The target is the inactive histone-lysine N-methyltransferase SUVR2, from Pentapetalae, or possibly one domain of it.

Target sequence: MNKKETKTRVANAFRAMKAIGISEDKVKPVLKSLLILYDKNWALIEEENYRALADAIFERDELEAAEQSKKKIVNSQTTIRKKQPRQLKSLSGR

Starting minibinder: SEESLKEIVIKTFSEFKEKIKNGEFPFDSSEAWEDFMLIMINLASMIEFLLEKGEMSEEEVEKFQKDANKLYKLFLKKWREAKKQ

Predicted complex (target, then binder):
Amino acid sequence: MNKKETKTRVANAFRAMKAIGISEDKVKPVLKSLLILYDKNWALIEEENYRALADAIFERDELEAAEQSKKKIVNSQTTIRKKQPRQLKSLSGR
Amino acid sequence: SEESLKEIVIKTFSEFKEKIKNGEFPFDSSEAWEDFMLIMINLASMIEFLLEKGEMSEEEVEKFQKDANKLYKLFLKKWREAKKQ
């Protein structure tokens, strides 16, 4: 694939994602990952107006949000301990 | 009265947001996702043109991008609900 064609395809992908409010910074790593996954088959990325790219970005955002919520739940529950790993293990009270 | 391109784009986006919100979009169509994206790409192209001509500020473009992302997430919710039927 020539360099000019690749630049155009990248720009078009960025423009499509920008249309739904997704910044270049979020698009770049996901696009790179999809190009590796699809062995640089741009047709799979461009199919259905970049559906696979949008889905992958949304999934990554959901994963990040879930990790933040998981950290928040763990922190709020740290005061509730019936079996503290080190101090609550009476069998190993060393 | 004659509306500027900027006024037409803002009005069109506002009306499209209401359509998605009110369920007046064919979410159960097999082309639903592609049609949504086509409309958003076309709106974004006109906004980019207005920015280039100095008829829309960078702040206004940023607001569009934030609103577009919110609208996309609302579309996804309704589209996925329609596919469960």
């Amino acid at each position: 694939m020539n360099k000019k064609e690749t630049k155009t395809r990248v720009a078009n992908a960025f423009r499509a994602m920008k249309a739904i409010g997704i910044s270049e910074d979020k698009v770049k790593p996901v696009l790179k990952s999809l190009l590796i996954l699809y062995d640089k088959n741009w047709a799979l990325i461009e199919e259905e107006n970049y559906r696979a790219l949008a889905d992958a970005i949304f999934e990554r955002d959901e994963l990040e949000a879930a990790e933040q919520s998981k950290k928040k739940i763990v922190n709020s529950q740290t005061t509730i301990r019936k079996k503290q790993p080190r101090q609550l293990k009476s069998l190993s009270g060393r | 009265s004659e509306e500027s391109l900027k006024e037409i784009v803002i009005k069109t986006f506002s009306e499209f947001k209401e359509k998605i919100k009110n369920g007046e979009f064919p979410f159960d169509s097999s082309e639903a996702w592609e049609d949504f994206m086509l409309i958003m790409i076309n709106l974004a192209s006109m906004i980019e043109f207005l920015l280039e001509k100095g008829e829309m500020s960078e702040e206004e473009v940023e607001k569009f991008q934030k609103d577009a992302n919110k609208l996309y997430k609302l579309f996804l919710k309704k589209w996925r609900e329609a596919k469960k039927q």

All structures and binding outcomes here are inferred by computation, and none is measured.

Can you tell me whether the binder edits A44→I, E48→R, A68→L and L76→V improve or worsen predicted binding?

Result: They worsen it greatly, and the mutant cannot be placed reliably, so the starting binder remains the working design. Its small A44 and A68 sit against target A19 and I20, where larger side chains may not fit. Arginine also puts a positive charge where binder E48 pairs with target R15.

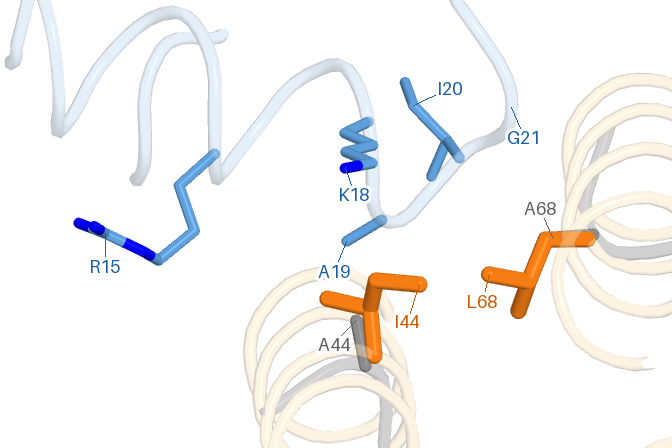
A68→L and A44→I on the earlier pose near target A19 and I20, with old side chains gray, new ones orange and target residues blue. Each close-up shows one of several predicted models, with close polar atoms joined by dashes; some don't hold up in repeat predictions, and the text doesn't count them.

What's the verdict on E48→D, A68→M and N69→K?

Result: Unfavourable, with far weaker predicted binding and no dependable model of the complex. Binder N69 hydrogen-bonds to the backbone of target I20 and rests against target G21. Long side chains at both 68 and 69 may crowd this close approach.

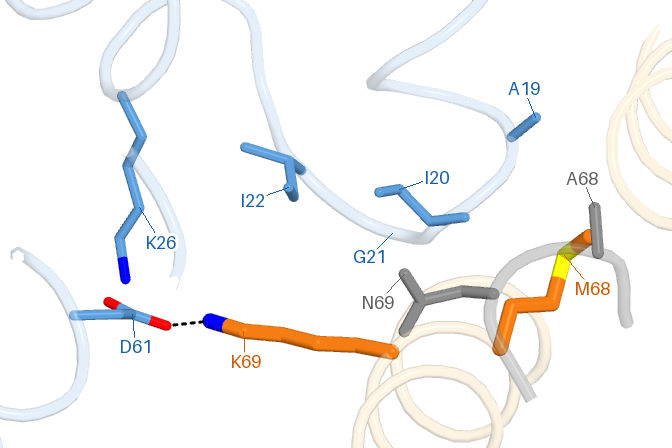
N69→K and A68→M near target I20 and G21.

Would the mutant with A44→S, E48→D, Q65→N and Y72→P be expected to bind less well than the working design?

Result: Yes, much less well. Serine keeps the contact with target A19, while the acid at 48 switches from target R15 to K18. Proline still touches target I20, but it lacks a backbone NH and may distort the binder's third helix. Binder N69 loses its hydrogen bond to target I20.

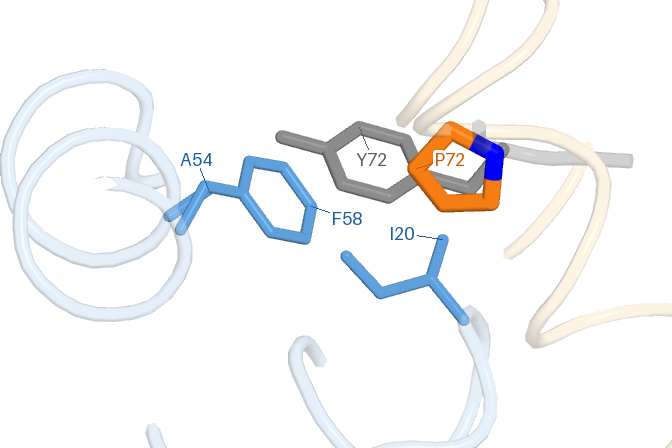
Y72→P beside target I20, A54 and F58.

Does the mutant with W33→Y, M37→S, Y72→M and L76→M lose predicted affinity?

Result: Yes, affinity is lost, and the binder shifts. Tyrosine keeps most of the tryptophan's contacts but loses target Y50. Serine gives up target I20 and only grazes target N49. The new methionines add contacts with target I22 and A54, apparently too little to make up for the smaller side chains on the second helix.

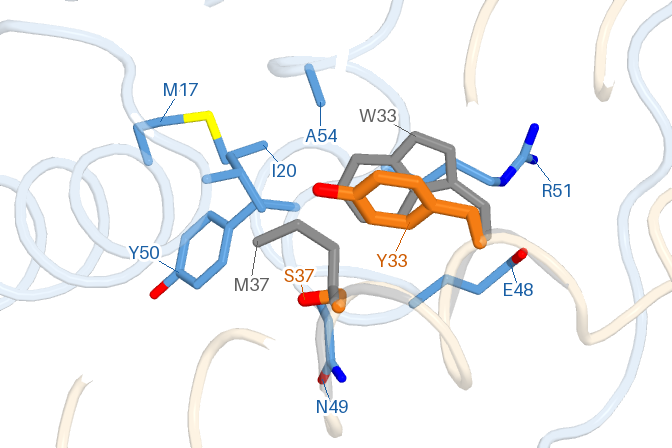
W33→Y and M37→S near target I20, N49 and R51, with the old binder laid onto the new pose.

True or false: F64→L, Q65→H and K83→F would boost predicted affinity.

Result: False; it stays level, and the working design stands. Histidine lies against target K18 as glutamine does, and binder F64 has only a faint contact with target A19 to lose. Removing K83's positive charge from beside target R51 brings no evident gain.

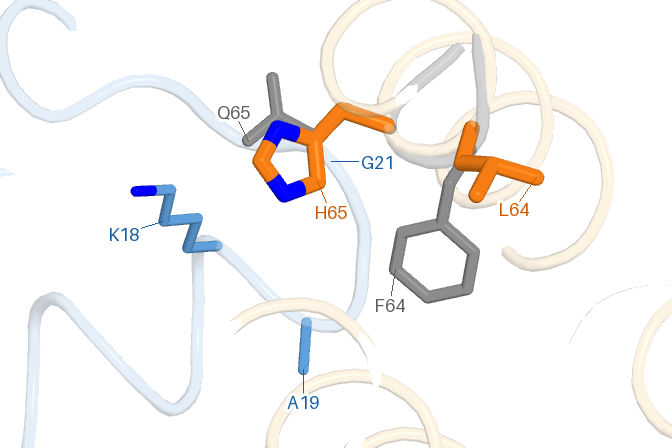
Q65→H and F64→L near target K18 and A19.

Good or bad for predicted binding: E34→Q, M37→F, A68→K and N69→M?

Result: Very bad, with no trustworthy placement. In the working design, binder M37, A68 and N69 all meet target I20. A rigid ring, a long charged chain and the loss of a hydrogen-bonding amide could each disturb that fit.

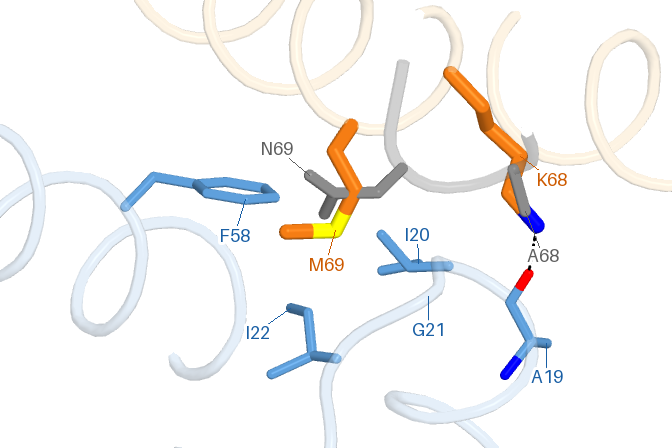
N69→M and A68→K near target I20 and G21.

Can you tell me whether M37→E, A68→I and N69→L improve or worsen modelled binding?

Result: They worsen it sharply, leaving the binding position uncertain. Glutamate brings charge to the spot where methionine covers the nonpolar target I20. Isoleucine adds bulk at 68, and leucine cannot make asparagine's side-chain hydrogen bond.

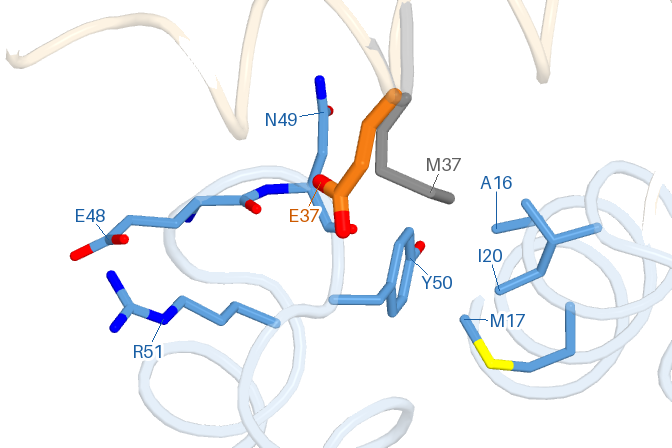
M37→E on the earlier pose, near target I20 and N49.

What's the verdict on I41→V, Q65→Y and L76→D?

Result: Neutral. Predicted binding is unchanged, and the edits are not kept. Valine trades target A16 and N49 for A19, and tyrosine maintains the contact with target K18. Aspartate leaves target F58 for a salt bridge with target R51, though it also nears the like-charged target D55. Binder E48 loses its salt bridge, so gains and losses may cancel.

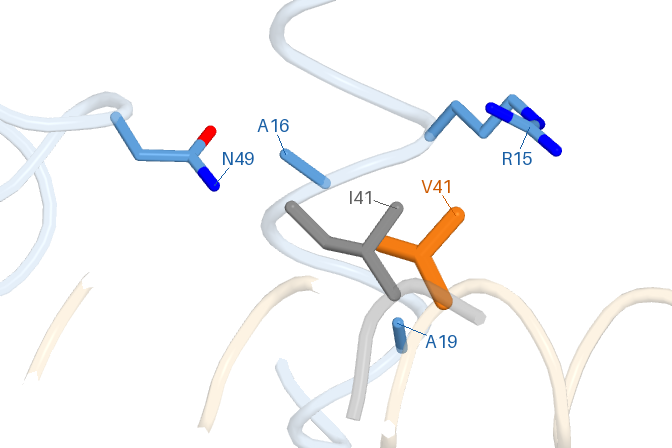
I41→V near target A16, A19 and N49.

Would the mutant with E34→H, M40→W and N69→I be expected to bind less well?

Result: Yes, far less well, and no convincing complex forms. Binder E34 normally meets target E48 and N49, while M40 and N69 meet target I20. Tryptophan may be too large there, and isoleucine has no polar group to offer the target's backbone.

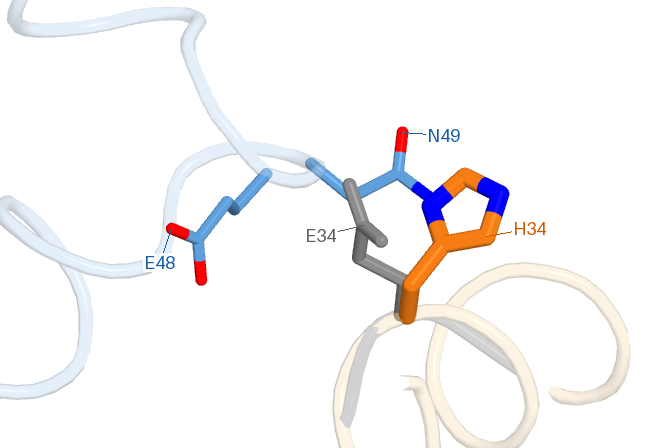
E34→H on the earlier pose, beside target E48 and N49.

Does the mutant with E34→S, F36→W and M40→R lose predicted affinity?

Result: Yes, a great deal. Serine loses the contact with target E48 and the hydrogen bond to target N49. Tryptophan and arginine both reach target I20, and arginine bonds to its backbone, but partly burying a charge there may cost more than the bond returns.

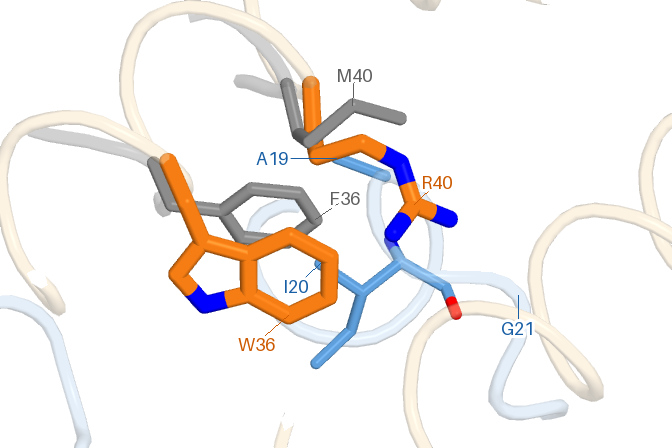
M40→R and F36→W near target A19, I20 and G21.

True or false: F16→L, S29→P, E31→A and L76→M would boost predicted affinity.

Result: True, it goes up, and this mutant becomes the working design. Methionine keeps the contact with target F58 and extends to target D55. Binder F36 settles against target I20, and binder W33 gains hydrogen bonds to the backbone of target E48 and N49. The other edits make little or no contact, though proline may stiffen the binder's loop. Since L76→M also appears in an earlier mutant predicted to be weaker, it cannot take the credit alone.

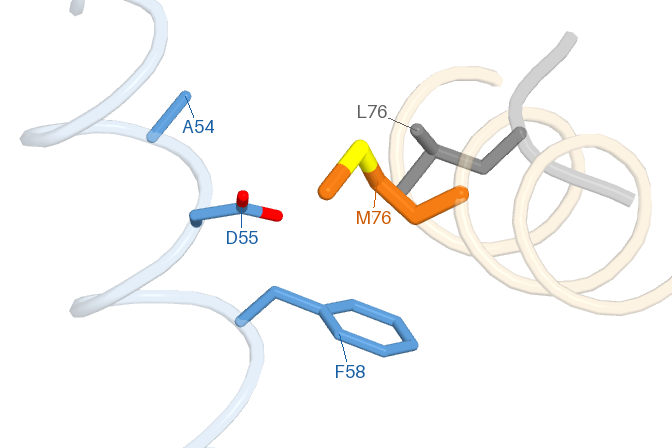
L76→M beside target D55 and F58.

Good or bad for predicted binding: F36→L, A44→Q, Q65→I and K73→P?

Result: Bad, by a wide margin. Leucine loses the phenylalanine's contact with target I20, and isoleucine only brushes target K18 and G21. Glutamine gains a hydrogen bond to the backbone of target R15. Proline still touches target F58 but probably strains the third helix.

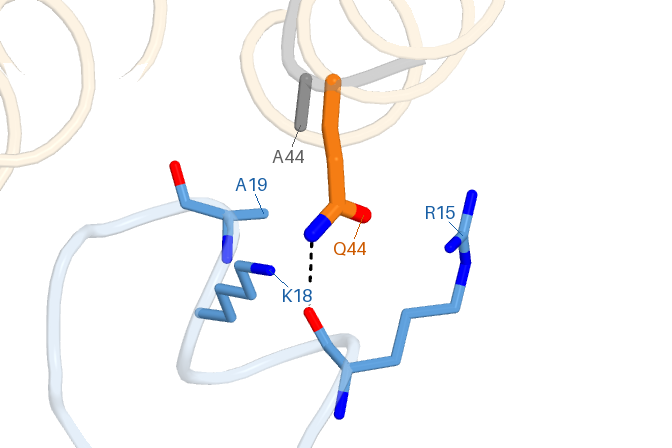
A44→Q near target R15, K18 and A19.

Can you tell me whether M40→F, W79→Q, R80→Q and K83→E improve or worsen predicted binding?

Result: Neither; the mutant looks neutral and is set aside. Phenylalanine covers target A19 as well as I20, and Q79 replaces the tryptophan's contact with a hydrogen bond to target R51. Q80 gives up salt bridges to target D55 and E59 but bonds to target E62. This end of the interface seems to accept different polar arrangements.

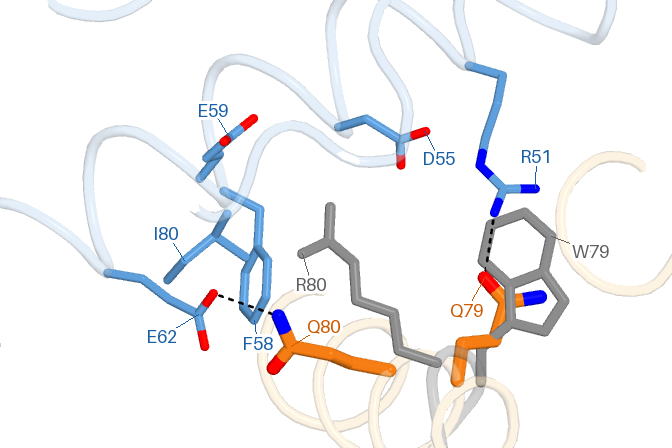
R80→Q and W79→Q near target R51, F58 and E62.

What's the verdict on E34→K, Y72→R, K73→L and K77→L?

Result: Strongly unfavourable for predicted binding. In the working design, Y72 touches target I20, I22 and F58 and hydrogen-bonds to the backbone of target A54 and F58. Arginine keeps only I22, and its new salt bridge to target D61 comes with a like charge nearby, target K26. Both leucines lose target F58, and K34 approaches the positive target R51.

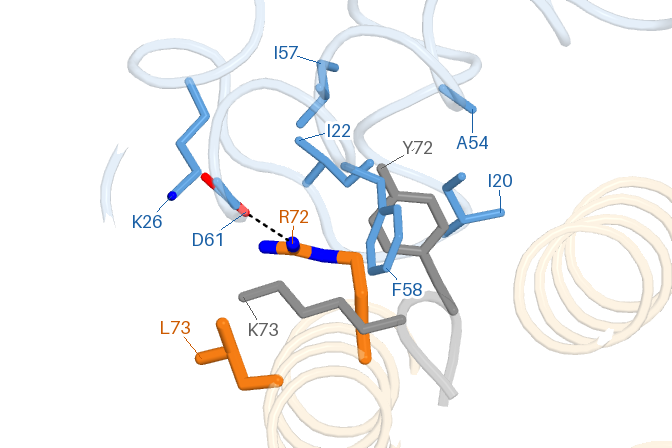
Y72→R and K73→L near target I22, K26, F58 and D61.

Would the mutant with E34→D, I41→L and E48→D be expected to bind less well?

Result: No, it would bind better, and it becomes the working design. D34 hydrogen-bonds to target N49, and leucine rests on target A16 where isoleucine only skims target A19 and N49. D48 forms a salt bridge to target R15, which E48 no longer makes in the previous working design. Each new contact plausibly helps, but none is tested alone.

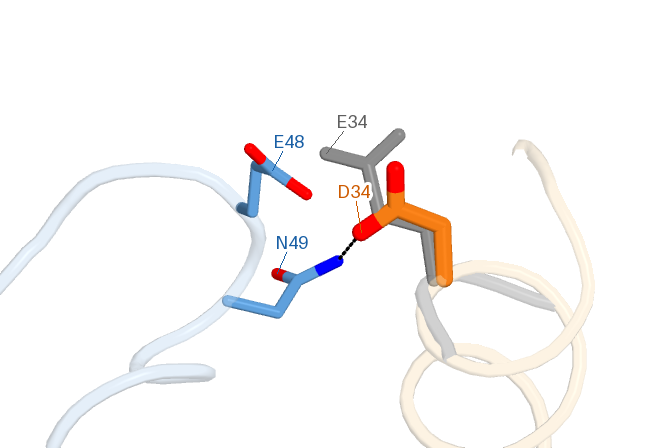
E34→D beside target E48 and N49.

Does the mutant with D34→Q, S45→N and K73→A lose predicted affinity?

Result: Yes, it does. The longer glutamine lies against target E48 and loses the hydrogen bond to target N49. Alanine removes a positive charge near target K26, but also most of the lysine's contact with target F58. Position 45 scarcely reaches target R15 either way, so the other edits are likelier causes.

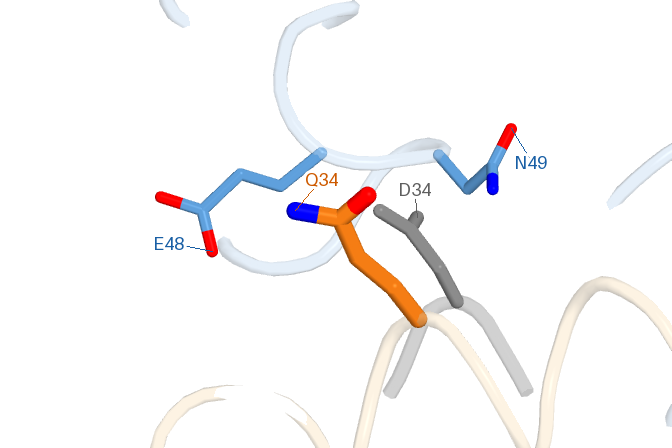
D34→Q beside target E48 and N49.

True or false: S14→D, D34→N, L38→N and M76→L would boost predicted affinity.

Result: False; it holds steady, and the working design stays. N34 preserves the bond to target N49, suggesting that length matters more than charge there. N38 also bonds to that residue, while D14 makes no lasting contact. Leucine keeps target F58 but loses target D55.

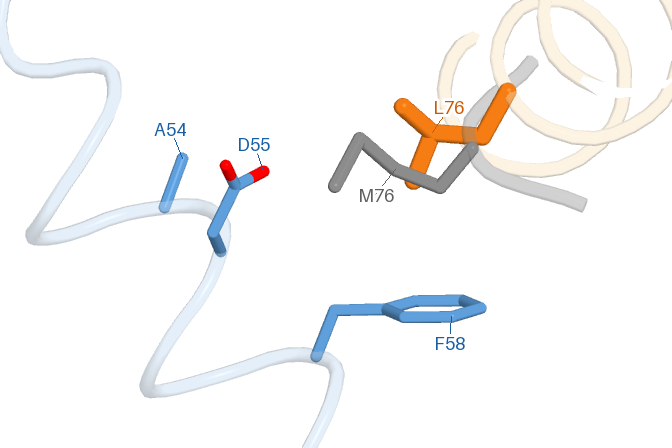
M76→L beside target D55 and F58.

Good or bad for predicted binding: M37→V, N69→Q, Y72→F and R80→K?

Result: Neither, and the edits are not carried forward. Phenylalanine keeps the ring against target I20, I22 and F58, so the tyrosine's hydroxyl appears dispensable. Lysine retains the salt bridges to target D55 and E59. Glutamine touches target G21 without bonding to it, and valine loses target A16 and I20, with no evident net cost.

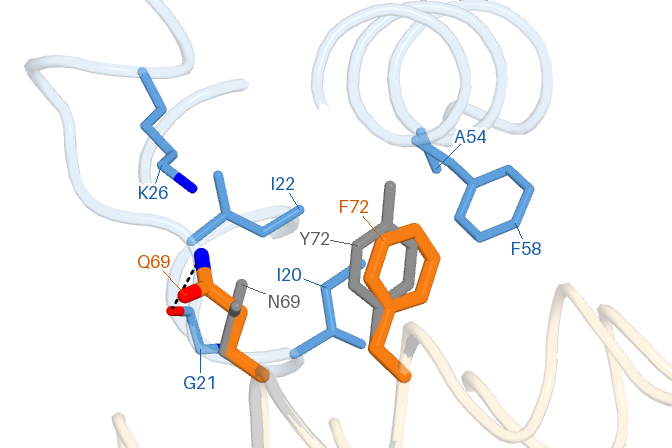
Y72→F and N69→Q near target I20, G21 and F58, with the old binder laid onto the new pose.

Can you tell me whether M37→L, L41→V and A44→M improve or worsen predicted binding?

Result: They worsen it, so the working design is unchanged. L37 loses target A16 and I20, and V41 moves from target A16 to A19. Methionine reaches target K18, which binder Q65 no longer touches. Similar losses at 37 and 41 are tolerated in separate mutants, so their combination, or the bulk at 44, may be responsible.

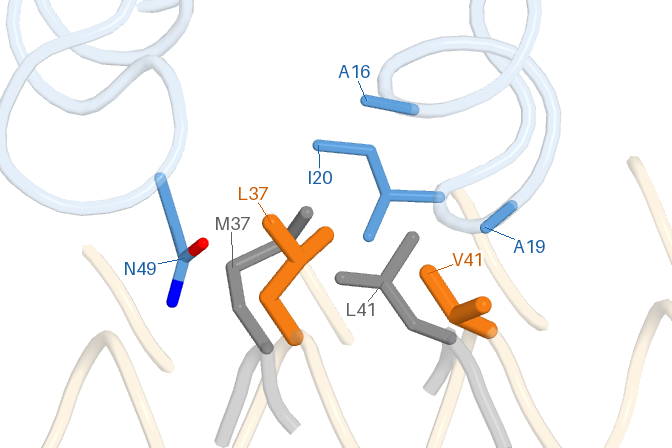
M37→L and L41→V near target A16, A19 and I20.

The best design overall carries F16→L, S29→P, E31→A, E34→D, I41→L, E48→D and L76→M. It is predicted to bind better than the starting binder, through a confidently modelled interface.

Final sequence: SEESLKEIVIKTFSELKEKIKNGEFPFDPSAAWDDFMLIMLNLASMIDFLLEKGEMSEEEVEKFQKDANKLYKLFMKKWREAKKQ

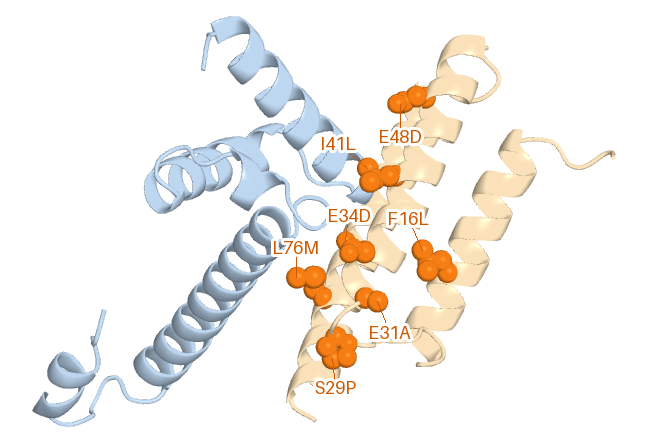
The final complex, with the target pale blue, the binder pale orange and the changed side chains as orange spheres.

What does this target want from a binder? The predictions favor a nonpolar surface around target A16, A19, I20 and F58, supplied by binder F36, M37, M40, L41 and M76, with an aromatic ring at 72 and alanines at 44 and 68. Around it, they favor W33 and a short aspartate or asparagine at 34 for target N49, an amide at 69 beside target G21, and an acid at 48 for target R15. Lysine at 73 covers target F58, and a basic residue at 80 suits target D55 and E59. Positions 65, 76, 79, 80 and 83 tolerate some variety.

Because edits are always tested in groups, the cautions are inferences too. The predictions argue against bulk at 44 or 68, charge at 37 or 40, nonpolar replacements at 69, losing the ring at 72, and proline within the third helix.